Designing a minibinder against a PAS domain-containing protein from Dongia sp.

The surface the binder covers on this PAS domain-containing protein from Dongia sp. is built from short helices, neighbouring strands and connecting loops, and it mixes nonpolar side chains with charged ones.

Target sequence: MSGQTQHQVLRRETDVSRIASAVIRGVDAYWQSKRRGEALPSWSDIDPTEIPTLLPNLIVAGIEHDPLHIYYRLAGTLIVEFRGEITGHYLGQVPWSSPTGQANAREAFERVIASRAPLFGEVNIITTSGAPRRLFTGIWPLVRPADGVVDRCLAAEDYGDLTRADLA

Starting binder, a helical miniprotein of 86 residues: MTKKELLKELKKISKEIDKLIEELEKKKKKKAARIAKFMSLILKTAINFLEENLEEGDPEDEEVLDEPLMDLIKDFKQFKEEVKKN

The predicted pose of the binder on its target:
Amino acid sequence: MSGQTQHQVLRRETDVSRIASAVIRGVDAYWQSKRRGEALPSWSDIDPTEIPTLLPNLIVAGIEHDPLHIYYRLAGTLIVEFRGEITGHYLGQVPWSSPTGQANAREAFERVIASRAPLFGEVNIITTSGAPRRLFTGIWPLVRPADGVVDRCLAAEDYGDLTRADLA
Amino acid sequence: MTKKELLKELKKISKEIDKLIEELEKKKKKKAARIAKFMSLILKTAINFLEENLEEGDPEDEEVLDEPLMDLIKDFKQFKEEVKKN
């Protein structure tokens, strides 16, 4: 029986080296490799054939402006396993996710969009089974080449720390 | 091969794995079925991401070479052969 998850932000980080997650570091290294000088990557620069083992941990969000809306376009299999099928929902309108958790996620996306730089984090959640879990997060901006507007974000969630804590 | 050709191959393999999962469940081979289900979910995620990628780009100009996804495809095919030997 699923219930509302709880979401407590432990910290936000701008320096990926402060995040103990091979998944988050792997996505960051990949995103950094797609930059061209100071230019941010576009969605077309992201090639799924290069990172198949990271895809289960990824979310692709579409960013609509004026007003700002965040739309879940794709979610990897691990995201669906722990968060449900969020694809096709706007952030803030996922019925099984807590209002506080969705507000925390929106704040993180807003910071990435405004800063045009990645944002990382560590959060505690309460899963649908009622167990606490620690996860690491990352959000990366992607731009439309024509005008440089942030039109998508990659996001990643690493549940690996949950595995160690849950099994102990 | 091109990304469009790769997408066709991934979809074909995905259908084959889904059928294999049904057969493994009928034969009550739980461990093999669980492995096949995980591969199917990774493959379906890859299909969805590649489809989204192709809508934005020009994939006909780009050949897919020694990419990690090609190695994963080889692993899926090898798994399918191993399971069918028994």
């Amino acid at each position: 029986m699923s219930g509302q998850t709880q979401h407590q932000v432990l910290r936000r980080e701008t320096d990926v080296s402060r995040i103990a997650s091979a998944v988050i570091r792997g996505v960051d290294a990949y995103w950094q490799s797609k930059r061209r000088g100071e230019a941010l990557p576009s969605w077309s620069d992201i090639d799924p054939t290069e990172i198949p083992t990271l895809l289960p941990n990824l979310i692709v969000a579409g960013i609509e402006h004026d007003p700002l809306h965040i739309y879940y376009r794709l979610a990897g299999t691990l995201i669906v396993e722990f968060r449900g099928e969020i694809t096709g929902h706007y952030l803030g309108q996922v019925p099984w996710s807590s209002p506080t958790g969705q507000a925390n996620a929106r704040e993180a996306f807003e910071r990435v969009i405004a800063s045009r730089a990645p944002l990382f984090g560590e959060v505690n959640i309460i899963t649908t089974s009622g167990a606490p879990r620690r996860l690491f997060t990352g959000i990366w901006p992607l731009v439309r080449p024509a005008d440089g507007v942030v039109d998508r974000c990659l996001a990643a969630e690493d549940y690996g720390d949950l595995t160690r804590a849950d099994l102990a | 091969m091109t990304k469009k050709e790769l997408l066709k191959e991934l979809k074909k393999i995905s259908k084959e794995i889904d059928k294999l999962i049904e057969e493994l469940e009928k034969k009550k081979k739980k461990k093999a079925a669980r492995i096949a289900k995980f591969m199917s979910l990774i493959l379906k995620t890859a299909i969805n991401f590649l489809e989204e990628n192709l809508e934005e780009g020009d994939p006909e100009d780009e050949e897919v070479l020694d990419e990690p996804l090609m190695d994963l495809i080889k692993d899926f095919k090898q798994f399918k052969e191993e399971v069918k030997k028994n």

Every structure and outcome here is computed, and none has been confirmed by experiment. Each step makes one or more swaps in the parent, the best design up to that point, and is judged against it.

Step 1. Problem: The starting binder has no reliable placement on the target, so none of its residues has known contacts. What comes of asparagine in place of its Lys3, in helix 1, and tyrosine in place of both Leu41 and Ile42, in helix 2? Solution: The combination is predicted to be harmful and is dropped. The binder still finds no definite position, so contacts cannot explain the decline.

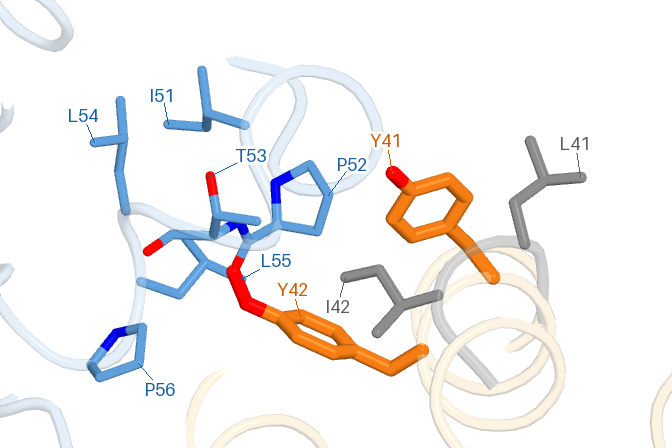
Tyrosine in place of binder Leu41 and Ile42 near target Pro52, Thr53 and Pro56, with the old binder laid onto the new pose; old side chains are gray, new ones orange and target residues blue. The close-ups each come from a single predicted structure, whose polar contacts are dashed; the text goes by what most predictions agree on, which may be fewer bonds.

Step 2. Problem: With the parent still unplaced, what happens when helix 2 takes arginine in place of Leu41 and tyrosine in place of both Glu51 and Glu52? Solution: Predicted affinity increases, and this design becomes the parent. Arg41 lies against the target's Pro56, forms a salt bridge with its Glu81 and makes a backbone hydrogen bond with its Thr77. Tyr52 nestles among the target's Trp43, Val60, Arg73 and Leu74 and hydrogen bonds to its Arg152, while Tyr51 finds no lasting partner. Arg41 and Tyr52 plausibly anchor the helix, though neither is tested alone.

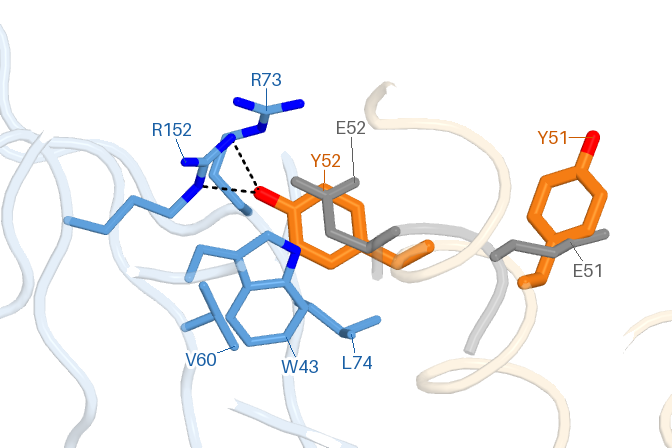
Tyrosine in place of binder Glu51 and Glu52, with target Trp43, Val60, Arg73, Leu74 and Arg152.

Step 3. Problem: Binder Lys3 now forms a salt bridge with the target's Asp47, and Ala46, in helix 2, grazes the target's Leu55. What follows from arginine in place of Lys3 and tyrosine in place of Ala46? Solution: The pair is expected to reduce affinity and is discarded. The placement becomes uncertain. A ring may not fit where a methyl group sat, but the arginine could also be responsible.

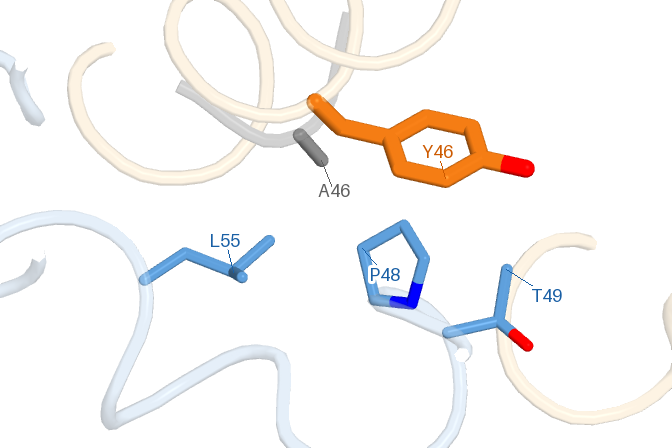
Tyrosine in place of binder Ala46, with target Pro48, Thr49 and Leu55.

Step 4. Problem: In helix 2, binder Phe49 fills a patch formed by the target's Pro48, Leu55, Leu58, Val60 and Leu74, and Glu56 pairs with the target's Arg73 and Arg152. In the following loop, Glu67 touches the target's Thr49, close to its like-charged Glu50. What about lysine in place of Phe49, aspartate in place of Glu56 and alanine in place of Glu67? Solution: Predicted affinity decreases sharply, and the parent stays. No dependable binding position survives. Burying a charge in a nonpolar patch is a likely cost, and aspartate may fall short of the arginines, but the effects cannot be separated.

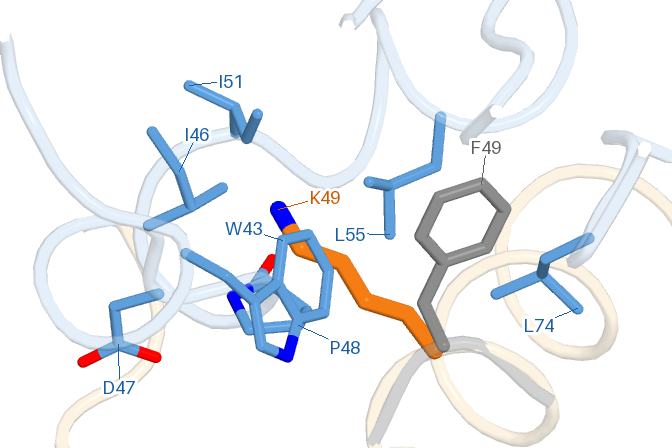
Lysine in place of binder Phe49, laid onto the earlier pose, with target Trp43, Pro48, Leu55 and Leu74.

Step 5. Problem: Binder Glu67 still rests on the target's Thr49, near its Glu50. How does aspartate in place of Glu67 fare alone? Solution: The swap is predicted to be harmful and is not kept. The model no longer places the binder with confidence. Aspartate retains the negative charge and holds it nearer the backbone, perhaps leaving it less freedom to avoid the target's acid.

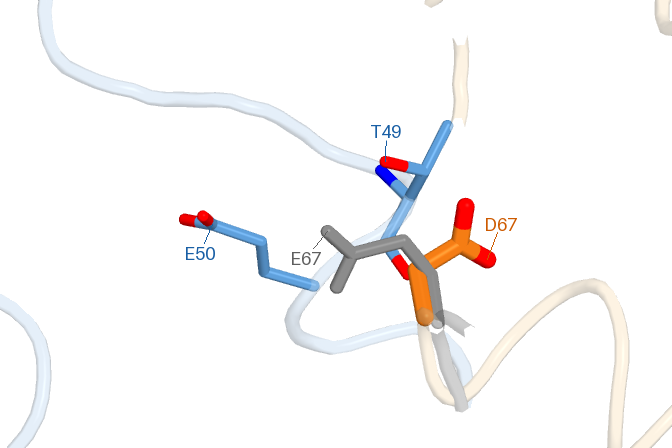
Aspartate in place of binder Glu67, with target Thr49 and Glu50.

Step 6. Problem: Binder Asn48, in helix 2, only brushes the target's Leu74, while Leu72, in helix 3, sits on the target's Pro52. What do lysine in place of Asn48 and phenylalanine in place of Leu72 do? Solution: Together they are expected to enhance affinity, and both carry forward. Lys48 forms a salt bridge with the target's Glu85 and a hydrogen bond to the backbone of its Ala75, whereas Phe72 has no consistent contact. Binder Asn53 gains a hydrogen bond to the target's Trp43, and binder Lys3 loses its salt bridge. The lysine's reach and charge are the likelier explanation, although it is not isolated.

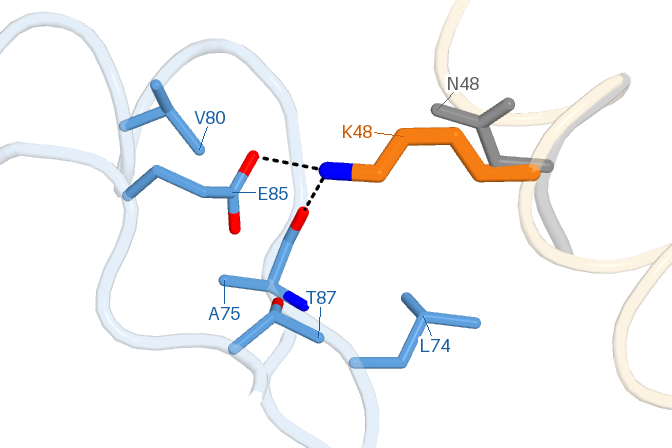
Lysine in place of binder Asn48, with target Leu74, Ala75 and Glu85.

Step 7. Problem: Binder Glu56 pairs with the target's Arg152, and Pro68, at the start of helix 3, lies against the target's Glu50 and Pro52. What results from threonine in place of Glu56 and tyrosine in place of Pro68? Solution: Predicted affinity decreases, so the parent is unchanged. The binder's position is again unresolved. Threonine cannot form a salt bridge and tyrosine is much bulkier than proline, so either could be at fault.

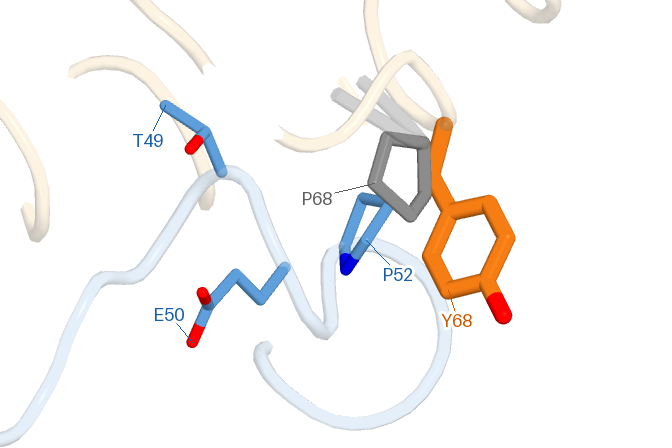
Tyrosine in place of binder Pro68, with target Thr49, Glu50 and Pro52.

Step 8. Problem: What if the only swap is tyrosine in place of binder Pro68, the residue touching the target's Glu50 and Pro52? Solution: This too is predicted to be harmful and is set aside. It is enough by itself to unsettle the placement. Proline's compact, rigid ring probably both starts the helix and fits closely against the target.

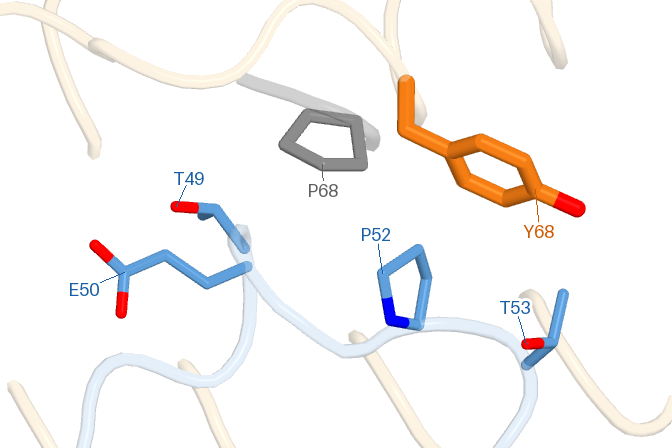
Tyrosine in place of binder Pro68, with target Thr49, Glu50, Pro52 and Thr53.

Step 9. Problem: Binder Phe49 now touches the target's Trp43, Pro48, Leu55, Leu58, Val60 and Leu74. What is the effect of methionine in place of Phe49? Solution: Predicted affinity increases greatly, giving a new parent. Met49 keeps the contacts with the target's Trp43, Pro48, Leu55 and Leu74 but gives up the rest. Nearby, binder Arg41, Lys48 and Leu50 gain packing on the target's Thr77, Leu74 and Pro48 respectively, though some packing on its Pro52 and Pro56 is lost. A flexible nonpolar chain may let the helix seat better than a rigid ring does.

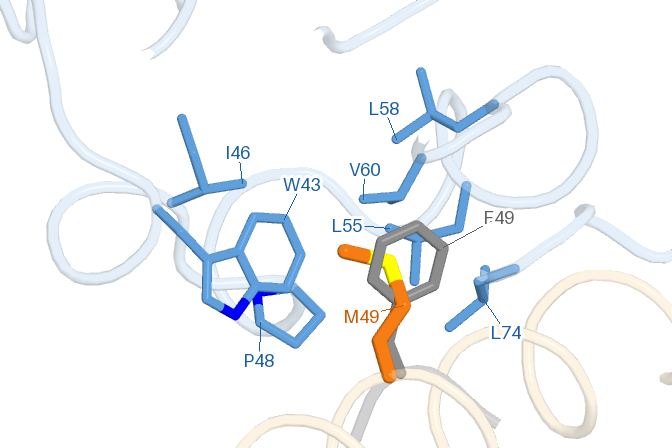
Methionine in place of binder Phe49, with target Trp43, Pro48, Leu55, Leu58, Val60 and Leu74.

Step 10. Problem: Binder Leu50 leans on the target's Pro48, and Tyr52 lies by the target's Trp43, Val60, Arg73 and Leu74 while hydrogen bonding to its Arg152. What about isoleucine in place of Leu50 and phenylalanine in place of Tyr52? Solution: The pair is expected to reduce affinity severely and is rejected. Phe52 keeps the packing but lacks the hydroxyl for the hydrogen bond, and Ile50 loses touch with the target. The salt bridge to the target's Arg73 passes from binder Glu55 to Glu56. The missing hydroxyl may well matter, but so may isoleucine's branched shape, which suits helices less well.

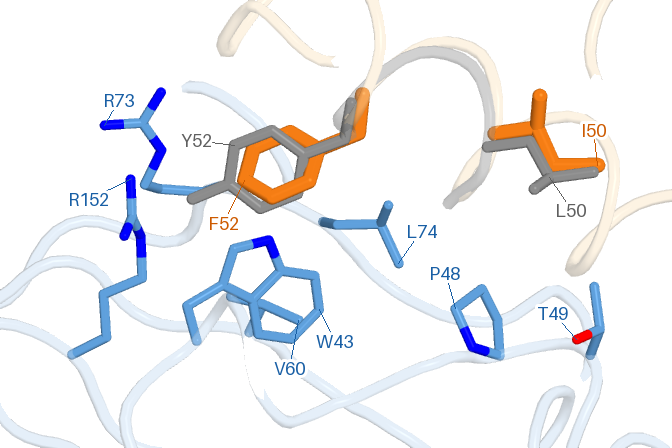
Isoleucine in place of binder Leu50 and phenylalanine in place of Tyr52, with target Trp43, Pro48, Arg73 and Arg152.

Step 11. Problem: Binder Glu67 touches the target's Thr49 and now lies near both its Asp47 and its Glu50. What does asparagine in place of Glu67 do? Solution: The swap is predicted to be helpful and joins the parent. Asn67 keeps the contact with the target's Thr49 without bringing like charges together, and binder Met49 now reaches the target's Leu58. Aspartate is about the same size and fared worse in step 5, which points to removal of the charge as the likely benefit.

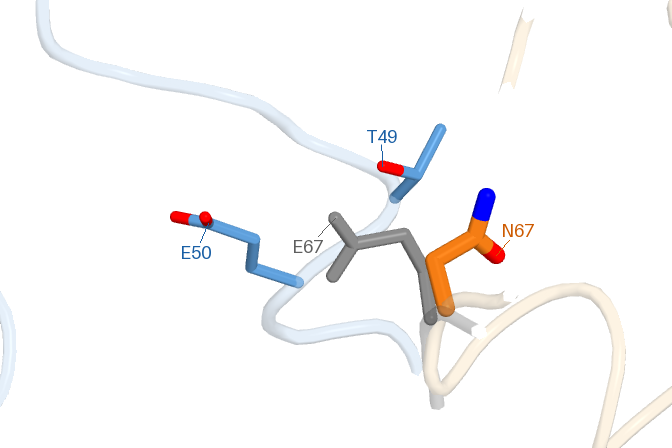
Asparagine in place of binder Glu67, with target Thr49 and Glu50.

Step 12. Problem: Binder Ile42 rests on the target's Pro52, Thr53 and Pro56. What happens with serine in place of Ile42? Solution: Predicted affinity is about the same, and the parent stands. Ser42 still touches the target's Pro56 and hydrogen bonds to the backbone of its Pro52, while binder Phe72 gains contact with the target's Pro52 and Thr53. These gains seem to offset the lost bulk.

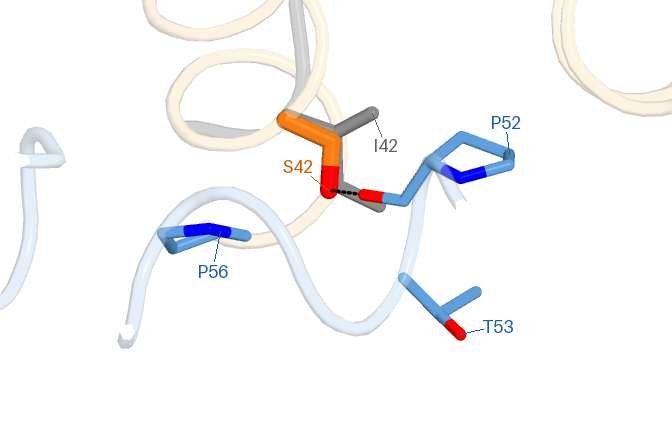
Serine in place of binder Ile42, with target Pro52, Thr53 and Pro56.

Step 13. Problem: Binder Lys19, in helix 1, has no regular contact with the target. What does glutamate in place of Lys19 bring? Solution: The charge reversal is predicted to be harmless but is not adopted. Glu19 has no partner either, so its charge probably matters little to the interface.

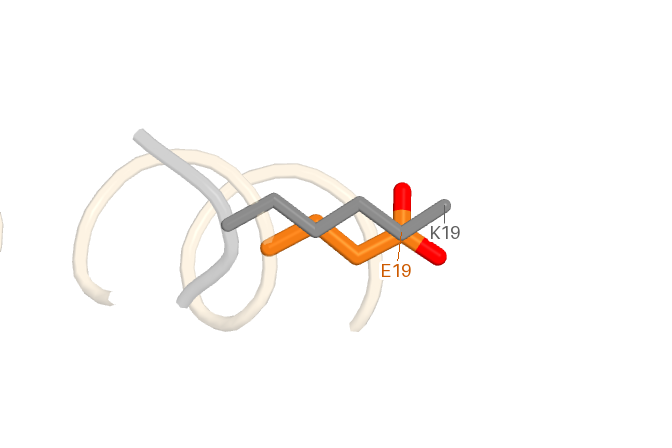
Glutamate in place of binder Lys19, with no target residue near enough to draw.

Step 14. Problem: Binder Glu9, also in helix 1, makes no lasting target contact. How does glutamine in place of Glu9 fare? Solution: Affinity is expected to hold roughly level, and the parent remains. Gln9 stays clear of the target, so unlike in step 11 there is apparently no repulsion to relieve.

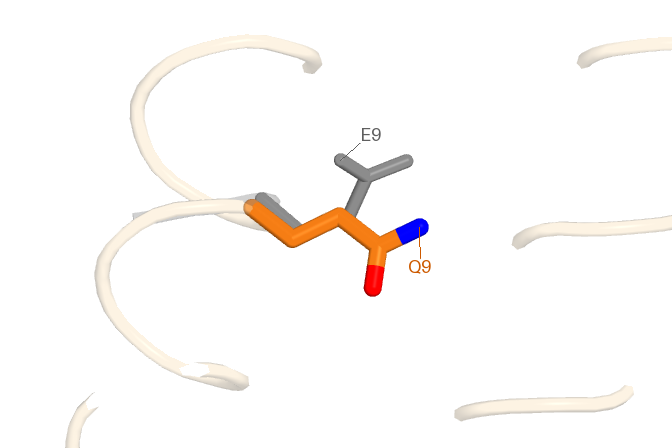
Glutamine in place of binder Glu9, with no target residue in range.

Step 15. Problem: Binder Ala32, in helix 2, has no stable target contact, Glu56 pairs with the target's Arg152, and Pro68 meets its Glu50 and Pro52. What follows from leucine in place of Ala32, asparagine in place of Glu56 and alanine in place of Pro68? Solution: The set is predicted to be very harmful and is dropped. The binder loses its defined position. Removing both the bridging acid and the proline ring is a plausible cause, though no single swap can be blamed.

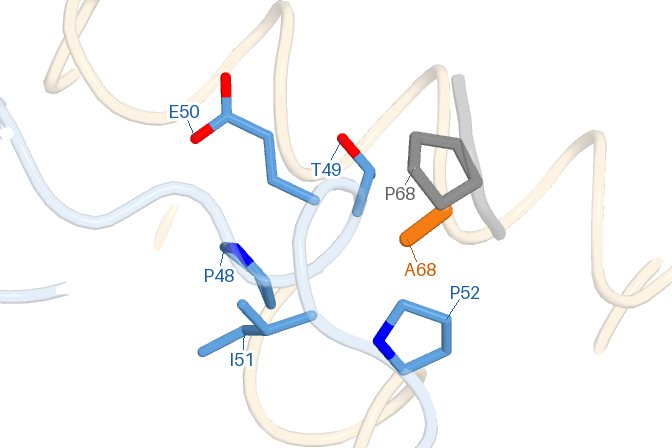
Alanine in place of binder Pro68, laid onto the earlier pose, with target Thr49, Glu50 and Pro52.

Step 16. Problem: Binder Ile17 and Lys26, in helix 1, make no sustained target contact, while Ile42 covers the target's Pro52, Thr53 and Pro56. What about alanine in place of Ile17, arginine in place of Lys26 and serine in place of Ile42? Solution: The combination is expected to enhance affinity and becomes the parent. Ser42 again hydrogen bonds to the backbone of the target's Pro52, and binder Phe72 settles on the target's Pro52 and Thr53. Yet serine alone was neutral, and Ala17 and Arg26 stay off the target, so the contacts leave the gain unexplained.

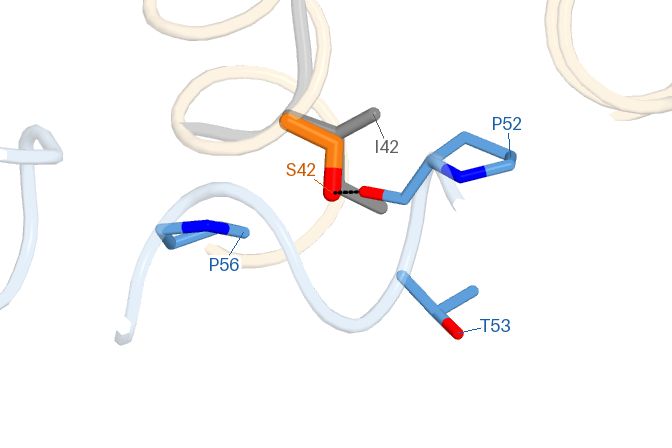
Serine in place of binder Ile42, beside target Pro52, Thr53 and Pro56.

Step 17. Problem: Binder Ser14, in helix 1, has no consistent partner on the target. What comes of alanine in place of Ser14? Solution: Predicted affinity is essentially unchanged, and the parent is retained. Alanine generally favors helices, but Ala14 adds no contact.

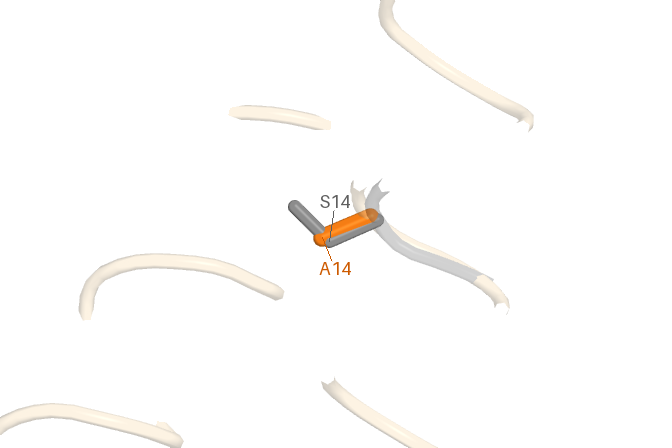
Alanine in place of binder Ser14, with no target residue nearby.

Step 18. Problem: Binder Leu6, in helix 1, skims the target's Thr49, Lys29 sits in a loop without a target partner, and Leu50 lightly touches the target's Pro48 and Thr49. What do phenylalanine in place of Leu6, methionine in place of Lys29 and phenylalanine in place of Leu50 do? Solution: They are predicted to be harmless, with no clear gain, and are not kept. Phe50 lies on the target's Thr49, while Phe6 only grazes it and Met29 makes no contact. Binder Lys48 and Glu55 lose their contacts with the target's Leu74 and Arg73 respectively, which may cancel any benefit.

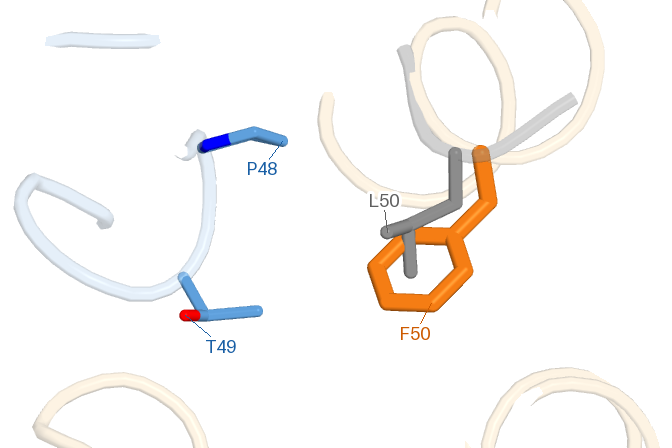
Phenylalanine in place of binder Leu50, with target Pro48 and Thr49.

The best design overall comes from step 16. It carries the swaps from steps 2, 6, 9, 11 and 16, has a confidently modelled interface, and is predicted to bind far better than the start.

Final sequence: MTKKELLKELKKISKEADKLIEELERKKKKKAARIAKFMSRSLKTAIKMLYYNLEEGDPEDEEVLDNPLMDFIKDFKQFKEEVKKN

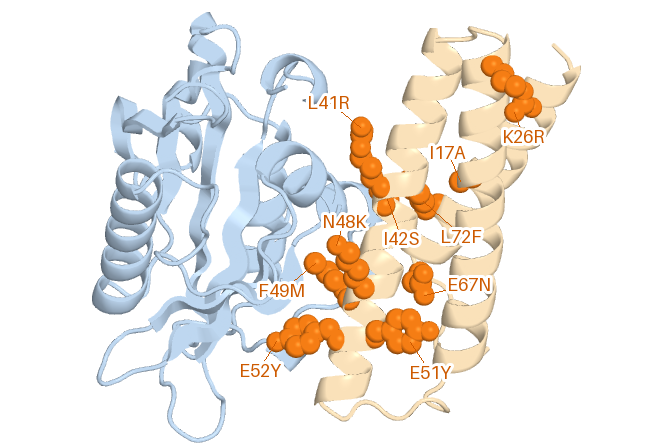
The final complex, with the target pale blue, the binder pale orange and side chains that differ from the start as orange spheres.

The predictions favor a binder whose helix 2 carries most of the interface. Binder position 49 prefers flexible, nonpolar methionine against the target's Pro48, Leu55, Leu58 and Leu74. Position 52 is well served by tyrosine, with its ring by the target's Trp43 and Val60 and its hydroxyl toward the target's Arg152.

Around this core, the favored charges complement the target's: binder Arg41 and Lys48 meet target Glu81 and Glu85, and binder Glu55 and Glu56 meet target Arg73 and Arg152. Binder Ser42, Thr45 and Asn53 add hydrogen bonds to the target's Pro52 backbone, Thr77 and Trp43 respectively. From the loop into helix 3, the predictions favor neutral asparagine at binder position 67 and proline at 68, with Leu69 on the target's Thr49 and Phe72 on its Pro52 and Thr53.

The clearest things to avoid are an acid at binder position 67, beside the target's Asp47 and Glu50, and a bulky tyrosine at 68. The predictions also caution against a charge at 49, a large ring at 46, and loss of the hydroxyl at 52 or the glutamate at 56, though these appear only alongside other swaps. Single swaps on helix 1, away from the target, make little predicted difference.